The target, mitochondrial Cx9C motif-containing protein 4 from Clavispora lusitaniae: MSKPESCDENACKPFACAIQDCLIENGYNESKCTKAIDNLYKCCKQFYEENGPDAASVCCPKFNLLQLKLKQRSLGKIDAELIQSRK

The starting antibody Fv: VH: QVQLQQSGPRLVRPSQTLSLTCAISGDSIDSSFVTWSWIRQSPSRGLEWLGRTYVAVATLDDYAVSVKSRITVNPDTSRNQFTLQLNSVTPEDTALYYCARFSSGPERSGGAFDYWGQGTLVTVSS VL: QSALTQPASVSGSPGQSITISCTGTSSDIGKGDFYSWYQQHPDKAPKVLLYEVSKRASGVSSRFSGSKSGNTASLTISGLQAEDQADYHCSSLASNGNLVFGGGTKLTVL

Structure prediction before any mutation:
Amino acid sequence: MSKPESCDENACKPFACAIQDCLIENGYNESKCTKAIDNLYKCCKQFYEENGPDAASVCCPKFNLLQLKLKQRSLGKIDAELIQSRK
Amino acid sequence: QVQLQQSGPRLVRPSQTLSLTCAISGDSIDSSFVTWSWIRQSPSRGLEWLGRTYVAVATLDDYAVSVKSRITVNPDTSRNQFTLQLNSVTPEDTALYYCARFSSGPERSGGAFDYWGQGTLVTVSS
Amino acid sequence: QSALTQPASVSGSPGQSITISCTGTSSDIGKGDFYSWYQQHPDKAPKVLLYEVSKRASGVSSRFSGSKSGNTASLTISGLQAEDQADYHCSSLASNGNLVFGGGTKLTVL
């Protein structure tokens, strides 16, 4: 169904591409790509708030991993009330 | 003591799919600052990088232009391994196949393949 | 056809120094310090020697050193020993993000 190079109907594709470009340019040294990584995680947060925890996107970590990453980076928390209302 | 252990068939017929697996011990496939690659070696072409998967931030894949239409590298975080699938093989795909870890680091401006699997000689013939 | 050009073979006598070159075929290969070197003995996987042009991997003898000028990286082995007889590969990064290898150099110790 979904292919590795395609985030085809996910608004987060531009942010995933920006990370890949940054990582390639910097030899996959993540410490040089912090802003691009944060931007993707913010986009993925919104993706799960709009689509629920069981949604899938090749551009985003799975729901539980994203929640951990958001906490670690102080980027907020996925709003469980919004997720519940959309299911 | 990172170790990469390869498995998969050593004989594949033309037009079939070559599938190899690389199991990781002593490290995690989603570790930061690393990517996981497949590299092959033949007398006529030497070492040839085929592609990589990156799992730490998100799953991102990148493939050599020469094989991009036929290759997939899939991570499996639950088994701590990654696979190579190369479709529509010909005898020109006969080679010694390696998996390898590419490691940079938070204070490095470059990186290297610091751990390699044992190698799997794959022959493509009828 | 390799994006990095190495001599096919080099030779030296025990105690001598030898240098192996690795030259990018275009200006968009070998950005900055993105050169690494690997030693490969027969029937063995490659083993990393140098990264970032000149930095030695853990456990690698100081007899191995590296340098770069323009698009050419160089591996120098001083105090040549019989155990240094092997194939040597360079690697770098192309501008499109592909990792590339040189064609390899067979070192013979006479």
């Amino acid at each position: 169904m979904s292919k590795p190079e395609s985030c085809d109907e996910n608004a987060c594709k531009p942010f995933a591409c920006a990370i890949q470009d940054c990582l390639i340019e910097n030899g996959y040294n993540e410490s040089k790509c912090t802003k691009a990584i944060d931007n993707l995680y913010k986009c993925c947060k919104q993706f799960y708030e709009e689509n629920g925890p069981d949604a899938a996107s090749v551009c985003c970590p799975k729901f539980n991993l994203l929640q951990l990453k958001l906490k670690q980076r102080s980027l907020g928390k996925i709003d469980a009330e919004l997720i519940q209302s959309r299911k | 003591q990172v170790q990469l252990q390869q498995s998969g068939p050593r004989l594949v017929r033309p037009s079939q799919t070559l599938s190899l697996t690389c199991a990781i011990s002593g490290d995690s496939i989603d570790s930061s600052f690393v990517t996981w690659s497949w590299i092959r070696q033949s007398p006529s072409r030497g070492l040839e990088w085929l592609g990589r998967t990156y799992v730490a931030v998100a799953t991102l894949d990148d493939y050599a232009v020469s094989v991009k239409s036929r290759i997939t590298v899939n991570p499996d975080t639950s088994r701590n391994q990654f696979t190579l699938q190369l479709n529509s093989v010909t005898p020109e795909d006969t080679a010694l196949y390696y998996c390898a870890r590419f490691s940079s680091g938070p204070e490095r401006s470059g990186g290297a393949f610091d751990y390699w699997g044992q190698g799997t000689l794959v022959t493509v013939s009828s | 056809q390799s994006a990095l050009t190495q001599p096919a073979s080099v030779s030296g006598s025990p105690g001598q120094s030898i240098t192996i070159s690795c030259t990018g075929t275009s200006s968009d290969i070998g950005k900055g310090d993105f050169y690494s070197w690997y030693q490969q003995h027969p029937d063995k996987a490659p083993k990393v020697l140098l990264y970032e042009v000149s930095k030695r991997a853990s456990g690698v003898s100081s007899r191995f050193s590296g340098s770069k000028s323009g698009n050419t990286a160089s591996l120098t082995i001083s105090g040549l020993q019989a155990e240094d007889q092997a194939d040597y590969h360079c690697s770098s990064l192309a501008s499109n993000g592909n990792l590339v290898f040189g064609g390899g150099t067979k070192l013979t110790v006479l």

The site centred on the target's G27-Y28-N29 loop and its flanking helices, which carry charged E25, E30 and K32 and hydrophobic I19, L23, I37, L40 and Y41. Binder residues are marked HC (heavy chain) or LC (light chain) and numbered sequentially along each chain; unmarked residues are the target's. All structures and binding effects were computed rather than measured, so they may be mistaken.

The first design, with T to W at HC position 59 and G to L at HC 105, was predicted to grip the target far less tightly than the start. The tryptophan reached I19, L40 and their neighbours, but HC 105 lost its backbone hydrogen bond to N29, and the pose shifted. The new packing apparently could not repay that disruption.

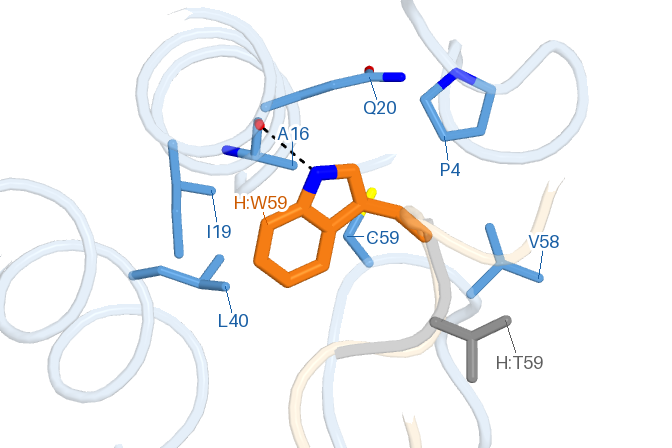
T to W at HC 59, with target P4, A16, I19, Q20, L40, V58 and C59 (old side chain gray, new orange, target blue). Here and below, any dashes link polar atoms that lie close in one sampled model; some don't hold up in repeat predictions, and the text doesn't count them.

With Y to G at HC 54, R to I at HC 108, N to S at LC 96 and G to E at LC 97, the binder was expected to bind far less avidly. No reliable pose emerged. Losing HC Y54, which lay against L23 and Y28 and hydrogen-bonded to E30, was a plausible but unisolated cause.

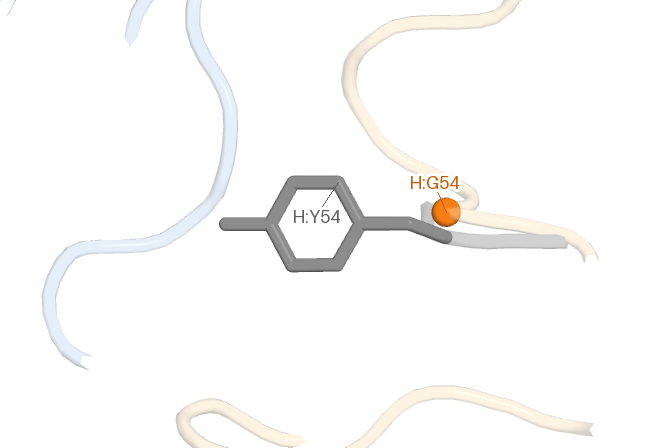
Y to G at HC 54, with the old binder overlaid on the new pose and no target residue near enough to draw.

Given T to R at HC 59 and S to D at HC 109, the design was expected to surpass the start, and it became the parent. HC 59 still only grazed the target, whereas the aspartate added a salt bridge to K32 and a hydrogen bond to N29. That charge pairing may have helped, though neither swap was tested alone.

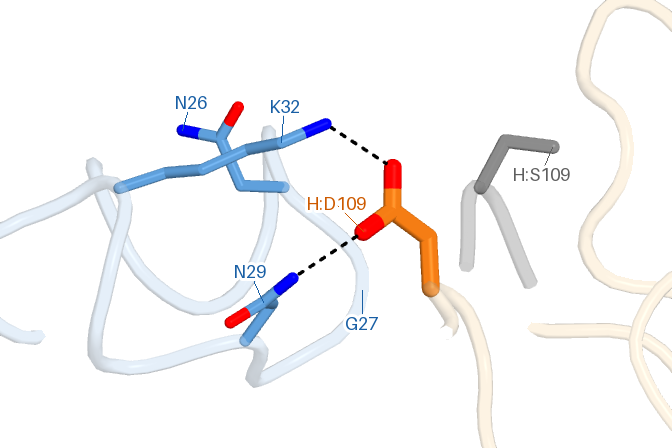
S to D at HC 109, with target N26, G27, N29 and K32.

In the modelling, A to R at HC 56 plus E to Y at HC 107 appeared to compromise binding severely. The arginine put positive charge beside K69, suggesting repulsion, while the tyrosine only brushed N29. HC R52 also lost its hydrogen bond to Y28.

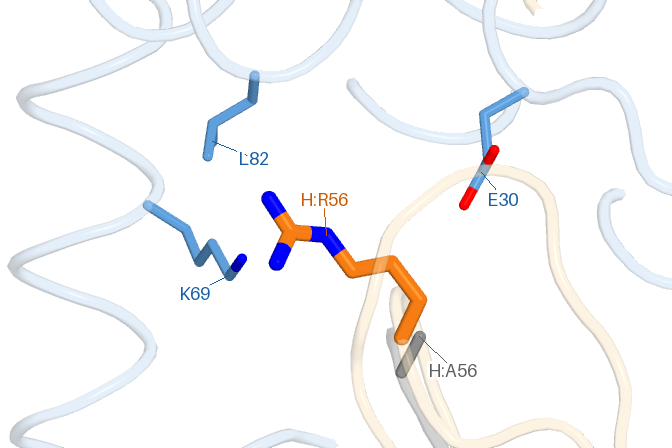
A to R at HC 56, with target E30, K69 and L82.

The predicted effect of F to Y at HC 33 and G to K at LC 32 was slightly stronger binding, and both were kept. The tyrosine retained phenylalanine's contacts with N29, E30 and S31. The lysine, where glycine had made no steady contact, formed a salt bridge with E25 and hydrogen-bonded to its backbone, a possible source of the gain.

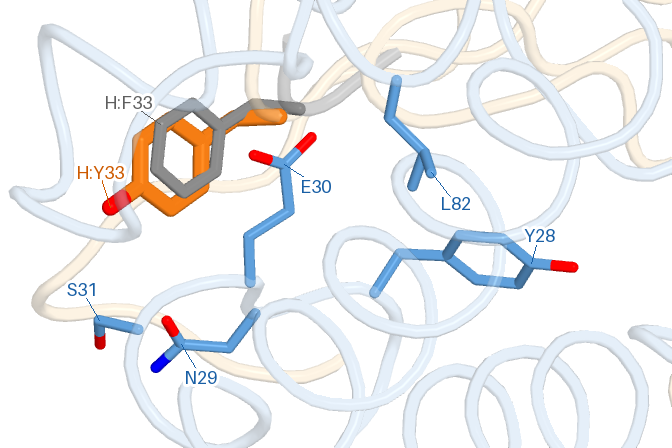
F to Y at HC 33, with target Y28, N29, E30 and S31.

The form with S to K at HC 32 and G to D at LC 97 was predicted to grip far less tightly than the parent. The lysine rested against E30 without serine's hydrogen bond. The aspartate pressed on hydrophobic I24, probably a poor setting for a carboxylate.

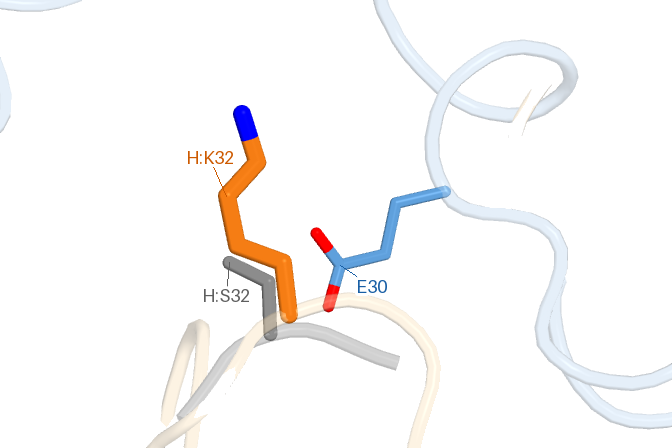
S to K at HC 32, with target E30.

With R to G at HC 108 and F to Y at LC 34, the binder was modelled as binding less avidly. The glycine gained a backbone hydrogen bond to N29, while LC 34 traded packing across E25, N26 and G27 for a hydrogen bond to the E25 backbone. That broad ring contact may have been worth more.

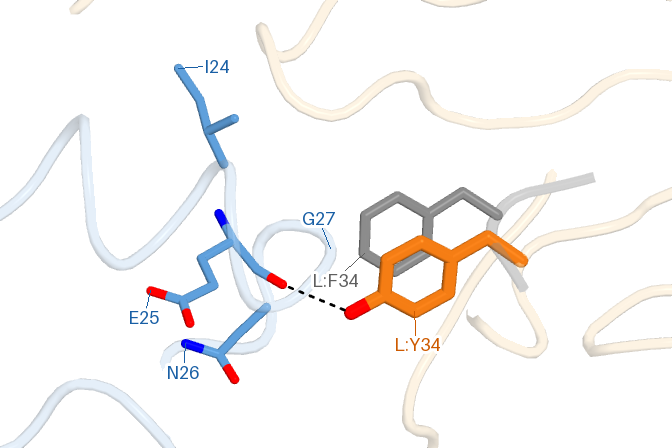
F to Y at LC 34, with target I24, E25, N26 and G27.

Given S to N at HC 32 and D to Q at HC 109, the design was expected to roughly equal the parent, which stayed. The asparagine kept the E30 hydrogen bond and added packing, while the glutamine gave up the bonds to N29 and K32. Either the effects cancelled, or the salt bridge mattered less than it seemed.

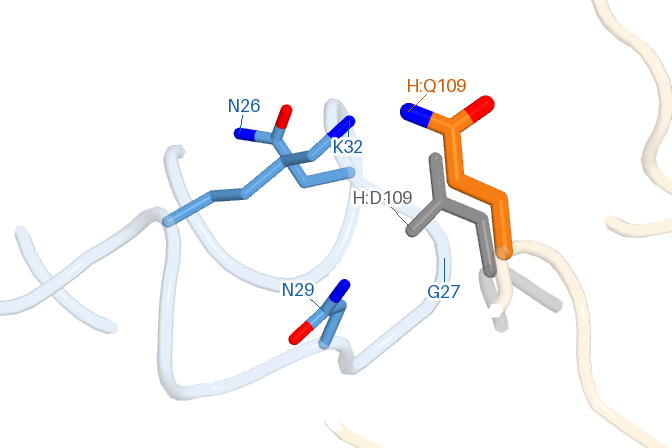
D to Q at HC 109, with target N26, G27, N29 and K32.

By the calculation, T to M at HC 35, A to M at HC 56, V to Y at HC 57 and S to V at LC 95 appeared to compromise binding. The tyrosine added contacts with I19 and E30, but the pose moved and HC Y33 lost its N29 packing and E30 hydrogen bond. The combined bulk may have displaced the binder.

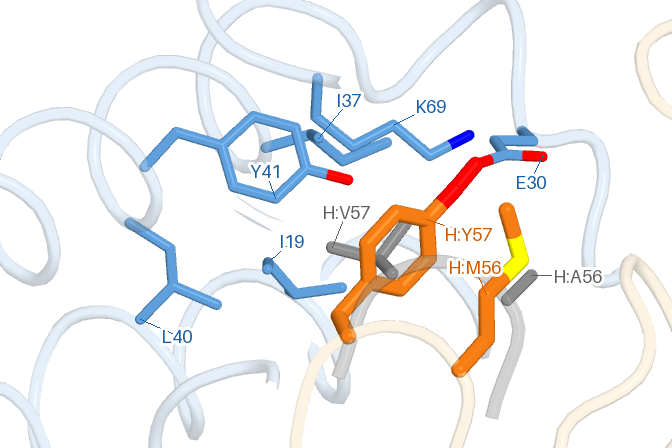
V to Y at HC 57 and A to M at HC 56, with target I19, E30, I37, L40, Y41 and K69.

The computed effect of Y to D at HC 54, A to G at HC 56, D to S at HC 109 and K to Y at LC 32 was much weaker binding. The binder could not be placed reliably. Removing two salt-bridging residues and substituting an acid for the ring beside acidic E30 could all have contributed.

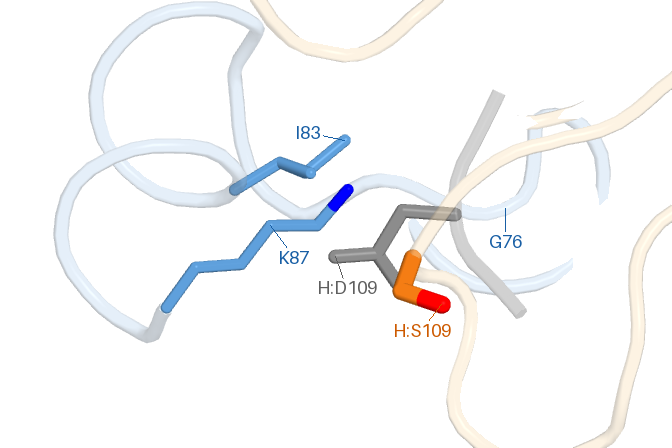
D to S at HC 109, with the old binder overlaid on the new pose and target G76, I83 and K87.

The form carrying R to Y at HC 52, D to T at HC 61, D to S at HC 109 and F to N at LC 34 was predicted to grip less tightly. HC 52 still held Y28, and HC 61 still held Q20. However, the K32 salt bridge and the LC 34 packing vanished, probably loosening the hold around the loop.

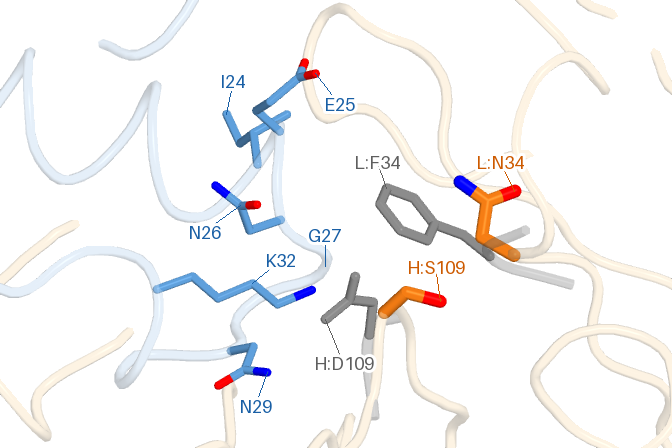
D to S at HC 109 and F to N at LC 34, with target E25, N26, G27, N29 and K32.

With T to W at HC 35, V to M at HC 57, A to W at HC 58 and R to T at HC 59, the binder was expected to bind far less avidly. Both tryptophans found hydrophobic partners, but the pose shifted, HC 57 left I37 and Y41, and HC Y33 came off N29. Two large rings may have overfilled the interface.

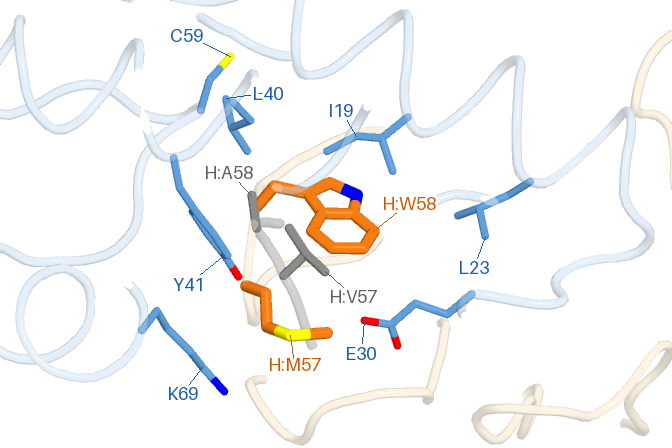
V to M at HC 57 and A to W at HC 58, with target I19, L23, L40, Y41 and K69.

Given A to V at HC 58, F to Y at HC 102, G to S at HC 105 and K to R at LC 31, the design was expected to slightly surpass the parent, and replaced it. The valine settled against L40 and C59, which alanine had only skimmed, and the arginine added another salt bridge to E25. Either could have helped; HC 102 and HC 105 kept their contacts with Y28 and N29, respectively.

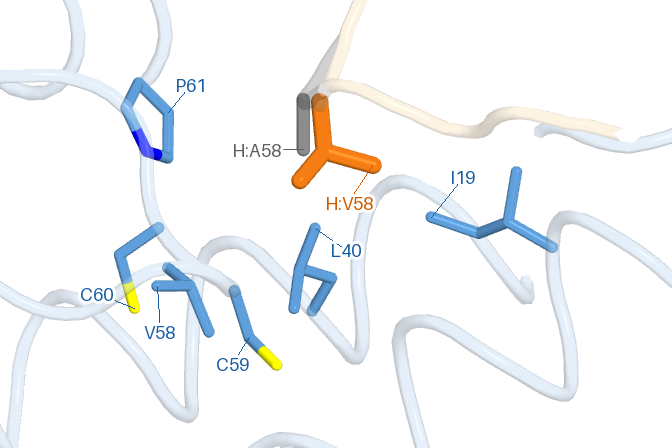
A to V at HC 58, with target I19, L40, V58, C59, C60 and P61.

As modelled, V to Y at HC 57 plus P to R at HC 106 appeared neutral, and neither was kept. The tyrosine added a hydrogen bond to E30 and the arginine reached S31. Hydrogen bonds from HC D62 to Y28 and HC S105 to N29 disappeared, perhaps offsetting those gains.

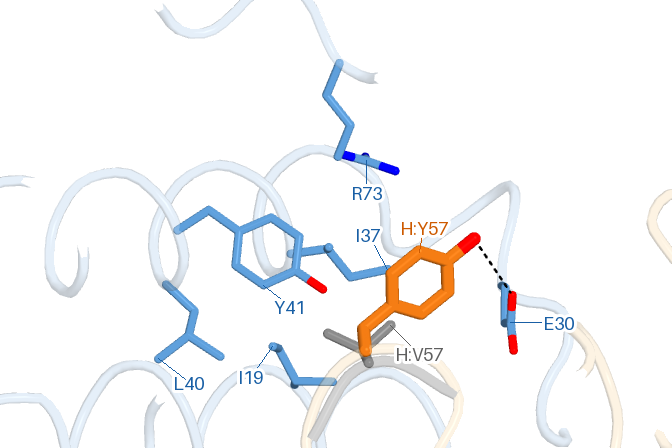
V to Y at HC 57, with target I19, E30, I37, L40 and Y41.

The best design carried HC Y33, HC V58, HC R59, HC Y102, HC S105, HC D109, LC R31 and LC K32, and was predicted to bind far better than the start: VH: QVQLQQSGPRLVRPSQTLSLTCAISGDSIDSSYVTWSWIRQSPSRGLEWLGRTYVAVVRLDDYAVSVKSRITVNPDTSRNQFTLQLNSVTPEDTALYYCARYSSSPERDGGAFDYWGQGTLVTVSS VL: QSALTQPASVSGSPGQSITISCTGTSSDIGRKDFYSWYQQHPDKAPKVLLYEVSKRASGVSSRFSGSKSGNTASLTISGLQAEDQADYHCSSLASNGNLVFGGGTKLTVL

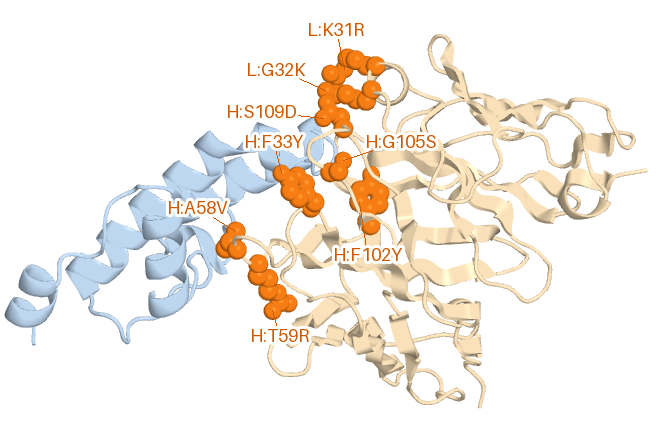
The final complex, with the target pale blue, the binder pale orange and side chains changed from the start as orange spheres.

Overall, the predictions favored surrounding the target's loop: aromatic rings at HC 33, HC 54, HC 102 and LC 34, HC T35 and HC R52 against Y28, and backbone hydrogen bonds from the third HC binding loop to N29. They also favored basic residues at LC 31 and LC 32 facing E25, and modest hydrophobic side chains at HC 57, HC 58 and HC 60 against I19, I37, L40 and Y41. An acid at HC 109 suited K32, although glutamine there, like tyrosine at HC 57, was tolerated in one pairing.

Since swaps always came in groups, the warnings are inferences. The predictions disfavored removing the HC 54 ring, putting positive charge near K69 or an acid against I24, and adding bulk that bought new contacts by shifting the whole pose.